Side-chain replacements in a minibinder against a Henriciella DUF3489 protein

The target is the DUF3489 domain-containing protein from Henriciella.

Target sequence: MIASVTRLKENPMAKVTKTQSKKKPFTKREQLIQLLGREKGVTVNEVSEALDWLPHTVRAALTRVRAGERKLEKLPPADGERCARYRLEKA

Starting minibinder sequence: SIEAAARAAARNPEAAKGLDWWSFKSYEEYLRFNRLAFQYALELLGSERRARRRLSRIIDYGDPDEAENLRRYFGL

Here is the predicted structure of the unmutated complex.
Amino acid sequence: MIASVTRLKENPMAKVTKTQSKKKPFTKREQLIQLLGREKGVTVNEVSEALDWLPHTVRAALTRVRAGERKLEKLPPADGERCARYRLEKA
Amino acid sequence: SIEAAARAAARNPEAAKGLDWWSFKSYEEYLRFNRLAFQYALELLGSERRARRRLSRIIDYGDPDEAENLRRYFGL
């Protein structure tokens, strides 16, 4: 009753088949742009947590966004906070 | 230049006011600014202890939001 061992040959169908939808999930870059669009902006730590990035990765990404066409502003910390916030100018 | 700014900050930490990491082309350039400021402060003061305290003040004037990270990075 046991020796059905023919299952081995079908498993190697190494195929990640989820991506052919016309709708794509937001990329990390797109998520970053959305976060930077918030009225109050975001801190490095908030981006780090939201995107699961190390803080230095966030800073590198902010530098690249700053080099782009939209102005990226550094805002003073909100009342009672210690960290600056970063916000994209409206498009 | 970064060298001139670092030399000025080494002489007077208030000269670093507003020179946060965002004022530099990259975070690496901001680290380089602070490293140079320490080196100039050490040359000026002749004491590692005093130069380290000077650098700590430079950091606080420049970018207080990064102060903990920079102190950890530089071993202050």
């Amino acid at each position: 009753m046991i020796a059905s061992v023919t299952r081995l040959k079908e498993n190697p169908m190494a195929k990640v088949t989820k991506t052919q939808s016309k709708k794509k999930p937001f990329t990390k870059r797109e998520q970053l742009i959305q976060l930077l669009g918030r009225e109050k902006g975001v801190t490095v730590n908030e981006v780090s947590e939201a995107l699961d990035w190390l803080p230095h990765t966030v800073r590198a990404a902010l530098t690249r966004v700053r080099a782009g066409e939209r102005k990226l502003e550094k805002l003073p910390p909100a009342d009672g906070e210690r960290c600056a916030r970063y916000r994209l100018e409206k498009a | 230049s970064i060298e001139a700014a670092a030399r000025a900050a080494a002489r007077n930490p208030e000269a670093a006011k507003g020179l946060d990491w965002w004022s530099f082309k990259s975070y690496e350039e901001y680290l380089r600014f602070n490293r140079l400021a320490f080196q100039y402060a050490l040359e000026l003061l002749g004491s590692e202890r005093r130069a380290r305290r000077r650098l700590s003040r430079i950091i606080d004037y420049g970018d207080p939001d990064e102060a903990e990270n920079l102190r950890r990075y530089f071993g202050l």

None of these binders has been made or assayed, so every structure and every effect on binding is a prediction.

The first design makes the replacement Y27E in the binder's second helix. The starting sequence has no reliable placement on the target, so Tyr27 has no assignable partners. The design comes out about level in the prediction. Its placement is just as uncertain, leaving no contacts to interpret, and the start remains the parent sequence.

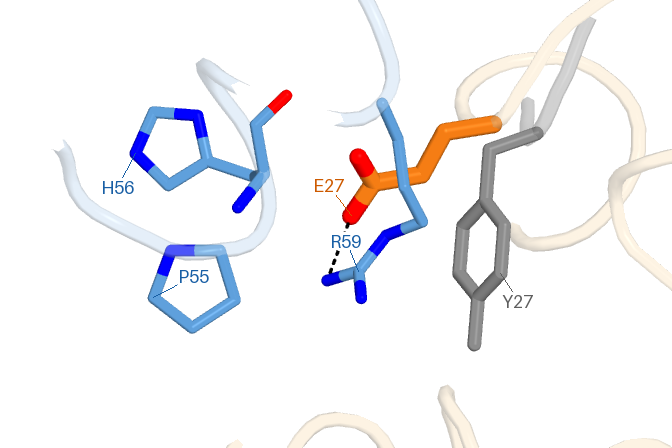
Y27E near target Pro55, His56 and Arg59, with the old side chain in gray, the new one in orange and target residues in blue. Only one of the repeated predictions is pictured each time, with dashes for its possible hydrogen bonds; the text counts only contacts that most of the models share.

D65N exchanges Asp65 in the binder's fourth helix, also without defined partners, for its neutral amide. This design comes out behind in the prediction. It still finds no definite position, so the contacts cannot say whether the lost charge is responsible.

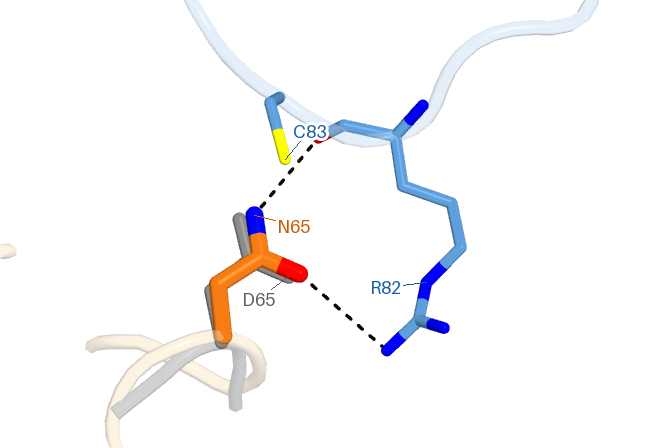
D65N beside target Arg82 and Cys83, with the old binder superimposed on the new pose.

In a binder loop, W22S trades Trp22, whose contacts are likewise undetermined, for a small polar residue. The prediction puts it behind the parent sequence. Losing a large nonpolar surface may be the cost, although neither model is settled enough to show this.

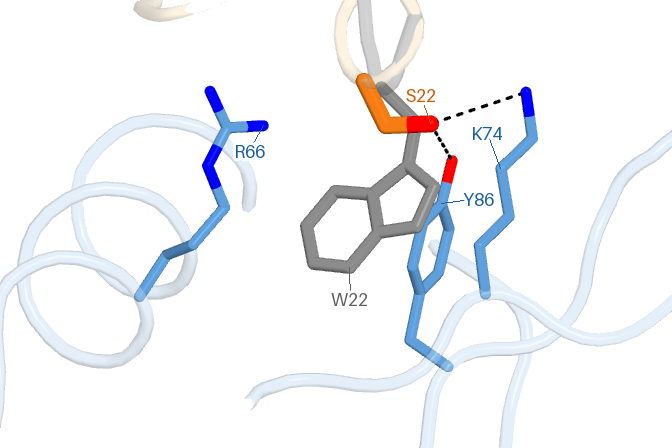
W22S with target Arg66, Lys74 and Tyr86, the old binder overlaid on the new pose.

D20W puts a bulky aromatic residue into the same loop in place of Asp20, which has no established partner. It comes out behind in the prediction. The binder remains without a dependable placement, and the result has no evident structural explanation.

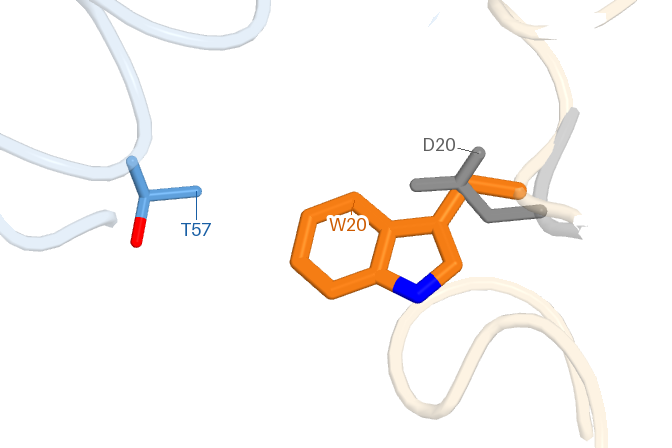
D20W near target Thr57, with the old binder fitted to the new pose.

W21F reduces the neighbouring binder residue, Trp21, from an indole with no assignable contacts to a phenyl ring. The design comes out far ahead in the prediction and becomes the parent sequence. The binder now takes a definite position, with Phe21 lying against target Arg59, Leu62 and Thr63, all helical, and Tyr86 on a strand. These residues offer aliphatic and aromatic surfaces that plausibly accommodate a single ring better than the wider indole.

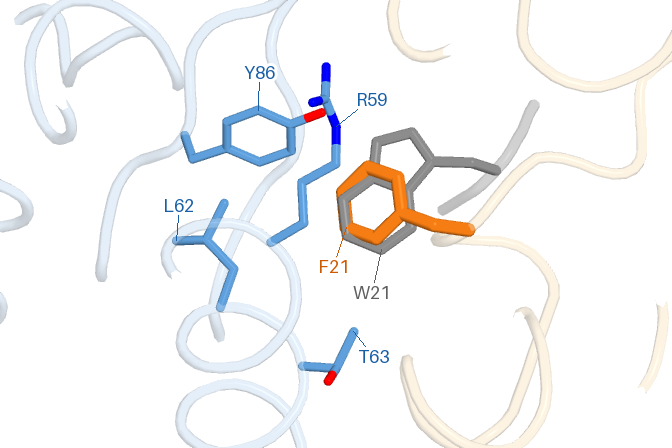
W21F among target Arg59, Leu62, Thr63 and Tyr86.

E66N shortens and neutralizes Glu66 in the binder's fourth helix, which rests against target Arg59 and forms a salt bridge with it. In the prediction this design falls far behind. The complex is no longer placed with confidence, which could reflect the loss of reach, of charge or of both.

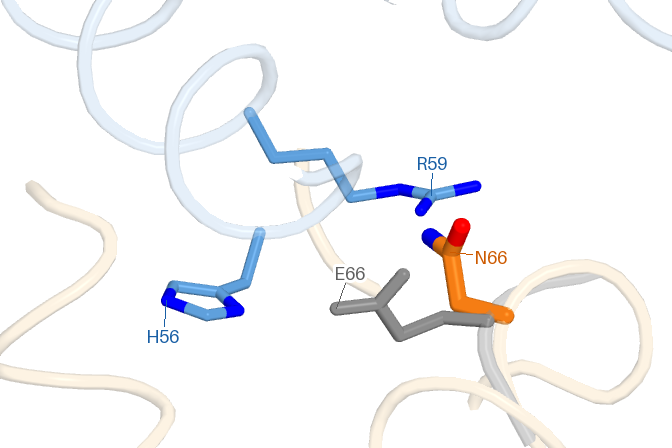
E66N near target His56 and Arg59, with the variant superimposed on the earlier pose.

Y27D returns to the binder's second helix, where Tyr27 now lies against target His56, Arg59 and Ala60 and makes a backbone hydrogen bond to target Thr63. The replacement comes out far behind in the prediction. No reliable arrangement survives, probably because a short carboxylate, which is costly to remove from water, cannot cover the surface that the ring occupies.

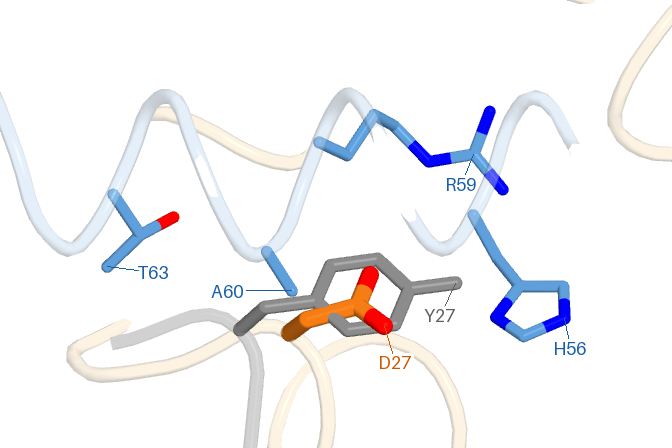
Y27D with target His56, Arg59, Ala60 and Thr63.

N69E adds length and negative charge at Asn69, a residue of the binder's fourth helix that touches target Pro55. This design comes out ahead in the prediction, and N69E joins W21F in the parent sequence. Glu69 contacts both Pro55 and His56 of the target and hydrogen bonds to the backbone and side chain of His56. Binder Asp65 also gains a salt bridge with target Arg82. The new bonds may contribute, as may the general fit of an acid to this arginine-rich surface.

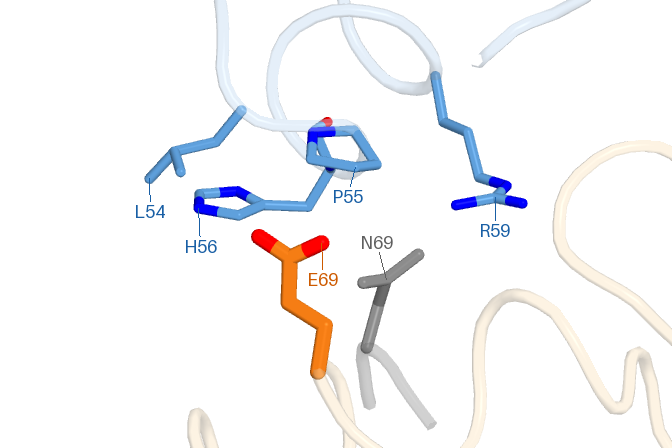
N69E alongside target Leu54, Pro55, His56 and Arg59.

E69K reverses the charge of that binder glutamate, with its contacts to target Pro55 and hydrogen bonds to His56. The prediction leaves it far behind the parent sequence. The binder loses its defined position; lysine cannot accept hydrogen bonds through its charged side chain and is probably repelled by nearby target Arg59.

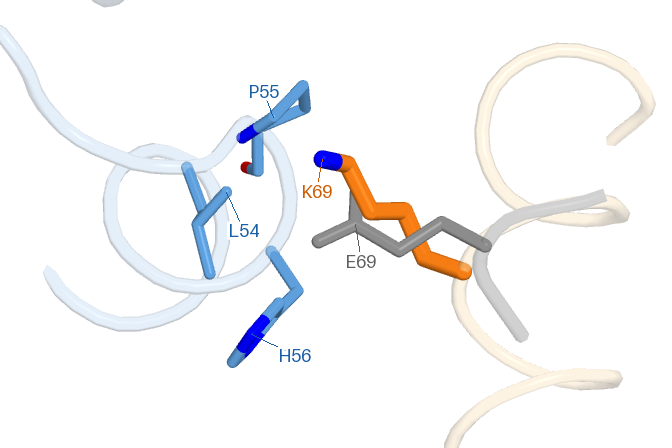
E69K near target Leu54, Pro55 and His56, the variant overlaid on the earlier pose.

Y27E is now made in the current parent sequence, where binder Tyr27 covers target His56, Arg59 and Ala60 and bonds through its backbone to Thr63. Here it comes out far behind in the prediction. Glu27 forms a salt bridge with Arg59, and binder Asp65 picks up a contact with target Cys83, but the ring's packing and the backbone bond are gone. An ion pair seems a poor exchange for them. The same replacement may have been neutral in the starting sequence because there was no settled interface to disturb.

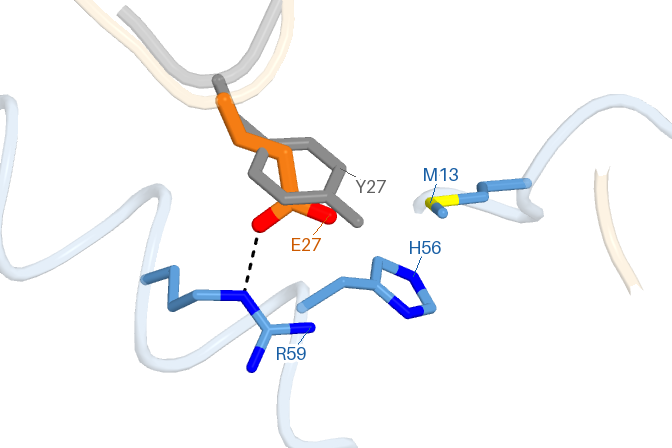
Y27E with target Met13, His56 and Arg59, the old binder superimposed on the new pose.

E66Q keeps the length of binder Glu66 while removing the charge that pairs with target Arg59. The two sequences come out roughly even in the prediction, and the parent is retained. Gln66 still lies against Arg59 and now hydrogen bonds to it, while binder Glu69 loses its bond to the side chain of target His56. Set beside E66N, this suggests that reach matters more than charge at position 66.

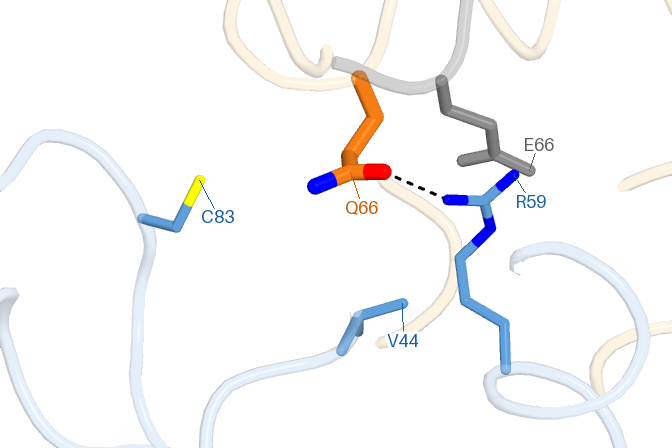
E66Q beside target Val44, Arg59 and Cys83.

W22L substitutes a branched aliphatic residue for Trp22 in the binder loop. The tryptophan spans target Arg66 and the strand residues Leu72, Lys74 and Tyr86, and its backbone hydrogen bonds to Arg66. The design comes out behind in the prediction. Leu22 keeps that bond and touches target Thr63, Leu72 and Tyr86, but no longer packs against Arg66 or Lys74. Elsewhere, binder Tyr27 loses its backbone bond to Thr63, and binder Asp65 trades its salt bridge with target Arg82 for contact with Cys83 and a hydrogen bond to the Ala84 backbone. The smaller side chain appears to cover less of the site and to let the binder shift.

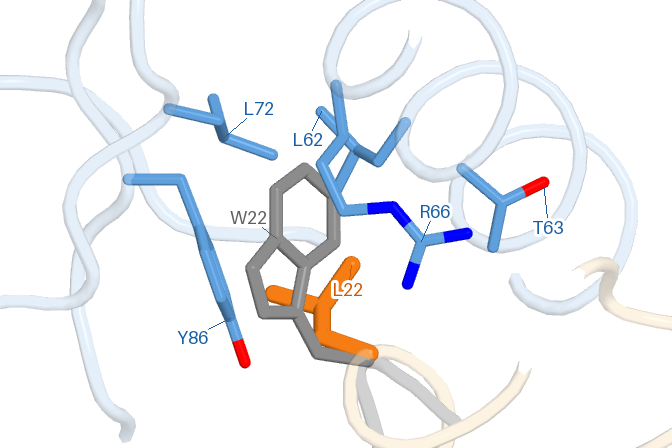
W22L among target Leu62, Thr63, Arg66, Leu72 and Tyr86, with the old binder fitted to the new pose.

W22D places a small acid where binder Trp22 meets target Arg66, Leu72, Lys74 and Tyr86. It ends up far behind in the prediction, with no trustworthy placement. Although the arginine and lysine are positively charged, this patch seems to call for packing along their hydrocarbon stems, which aspartate can hardly supply.

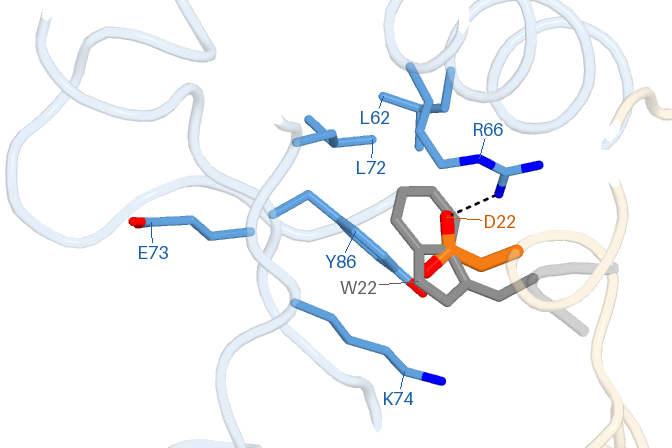
W22D with target Leu62, Arg66, Leu72, Glu73, Lys74 and Tyr86.

W22F offers a smaller aromatic ring to the same target residues that surround binder Trp22. The prediction places this design behind the parent sequence. Phe22 retains the same packing partners and the backbone bond to target Arg66, so the contacts alone do not explain the difference. The larger indole may simply cover them more fully.

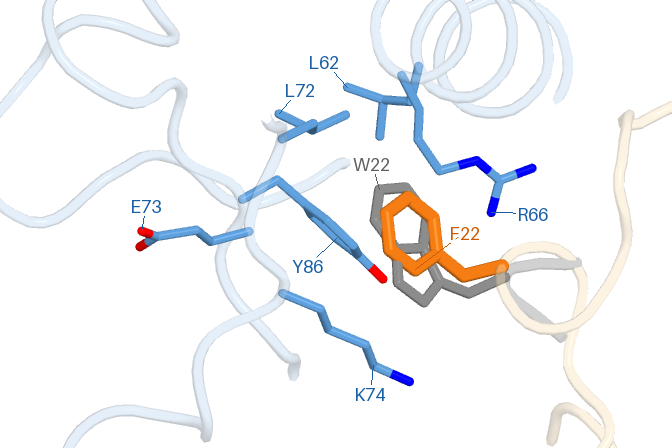
W22F against target Leu62, Arg66, Leu72, Glu73, Lys74 and Tyr86.

F21I exchanges the ring of binder Phe21, seated against target Arg59, Leu62, Thr63 and Tyr86, for a beta-branched hydrophobic side chain. This replacement comes out far behind in the prediction. The binding position becomes uncertain, as it is with tryptophan here, which suggests that the site selects for size and shape as well as hydrophobicity.

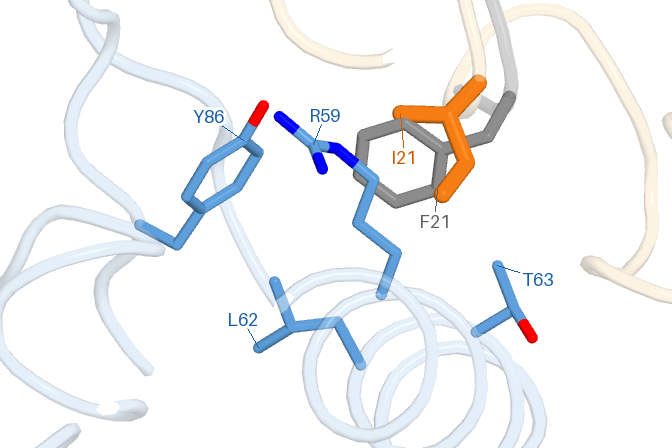
F21I near target Arg59, Leu62, Thr63 and Tyr86, with the variant superimposed on the earlier pose.

With F21R, a long, positively charged side chain takes the place of the binder's phenyl ring among target Arg59, Leu62, Thr63 and Tyr86. The design lands far behind in the prediction. It has no well-defined complex, plausibly because it brings a charge into a partly nonpolar site beside another arginine.

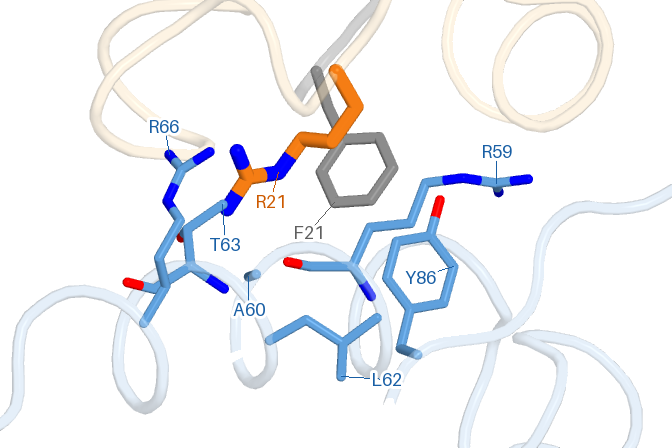
F21R with target Arg59, Ala60, Leu62, Thr63, Arg66 and Tyr86, the variant overlaid on the earlier pose.

E69M puts an uncharged chain of similar length in place of binder Glu69, which touches target Pro55 and His56 and hydrogen bonds to the latter. It comes out behind in the prediction. Met69 keeps only the Pro55 contact. With asparagine and methionine both trailing glutamate, and lysine trailing by much more, the position appears to prefer negative charge.

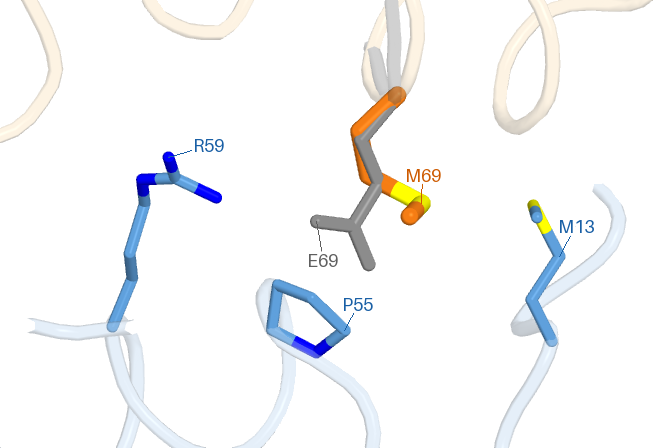
E69M beside target Met13, Pro55 and Arg59, with the old binder fitted to the new pose.

D65E adds a methylene group to Asp65 in the binder's fourth helix, the salt-bridge partner of target Arg82. The design comes out ahead in the prediction and becomes the parent sequence. Glu65 pairs with target Arg59 instead and rests against Cys83. Binder Glu69 gives up its packing and hydrogen bonds with target His56 and also pairs with Arg59. The extra reach probably helps the acids gather around this arginine, and the Glu69 bonds to His56 appear dispensable.

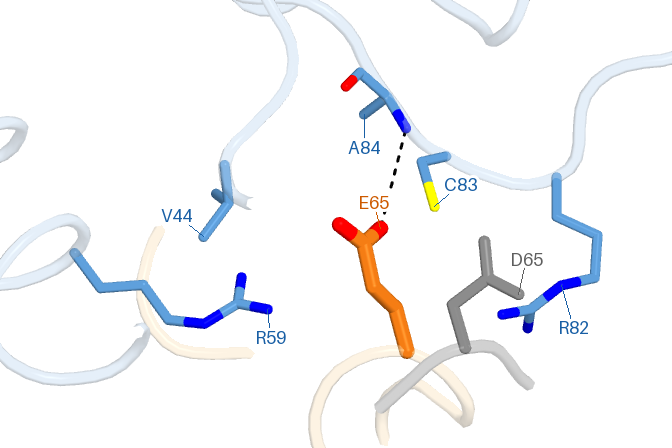
D65E among target Val44, Arg59, Arg82, Cys83 and Ala84.

Y27A cuts binder Tyr27 back to a methyl group, removing the ring that lies against target His56, Arg59 and Ala60. In the prediction it comes out behind the parent sequence. Ala27 keeps Arg59, Ala60 and the backbone bond to target Thr63 but misses His56, and binder Trp22 loses a contact that it makes with target Leu62 in this parent. The penalty is smaller than for the acids in a settled interface, perhaps because alanine preserves part of the packing and introduces no charge.

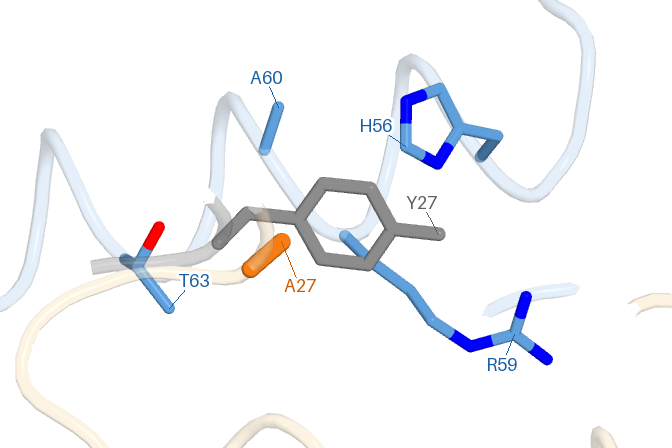
Y27A with target His56, Arg59, Ala60 and Thr63.

The best design overall is W21F+D65E+N69E, which comes out far ahead of the starting sequence in the prediction and has a confidently modelled interface.

Final sequence: SIEAAARAAARNPEAAKGLDFWSFKSYEEYLRFNRLAFQYALELLGSERRARRRLSRIIDYGDPEEAEELRRYFGL

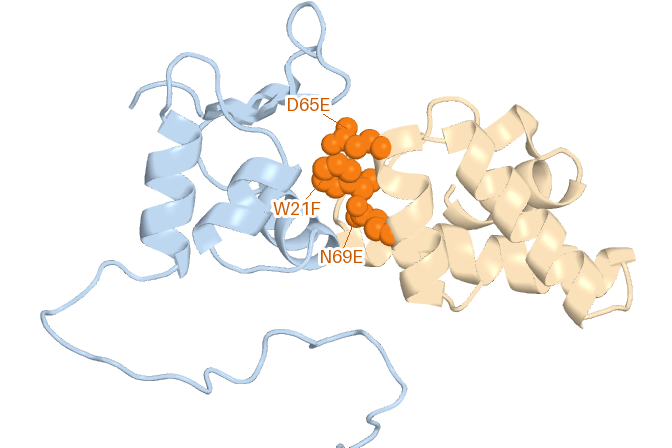
The whole final complex, with the target in pale blue, the binder in pale orange and the side chains of W21F+D65E+N69E as orange spheres.

Against this target, the predictions favor a binder that combines fitted aromatic side chains with an acidic helix face. Binder position 21 does best with phenylalanine against target Arg59, Leu62, Thr63 and Tyr86. Position 22 prefers the breadth of tryptophan across target Leu62, Arg66, Leu72, Lys74 and Tyr86, and position 27 prefers tyrosine over target His56, Arg59 and Ala60. Backbone hydrogen bonds accompany this packing, from binder Trp22, Phe24 and Lys25 to target Arg66 and from binder Tyr27 to target Thr63.

On the binder's fourth helix, the predictions favor side chains long enough to reach target Arg59: glutamate at positions 65 and 69, and either glutamate or glutamine at 66. The model also pairs binder Asp20 with target Lys74 and binder Glu28 with target Arg64, and sets binder Tyr73 against target His56, although no design probes these residues within a settled interface.

The predictions disfavor tryptophan, isoleucine or arginine at binder position 21, smaller residues and especially acids at 22 and 27, the shorter asparagine at 66, and a neutral or, above all, positive residue at 69. Basic as this target surface is, added negative charge is predicted to help on the fourth helix and to hurt where it displaces a well-packed ring.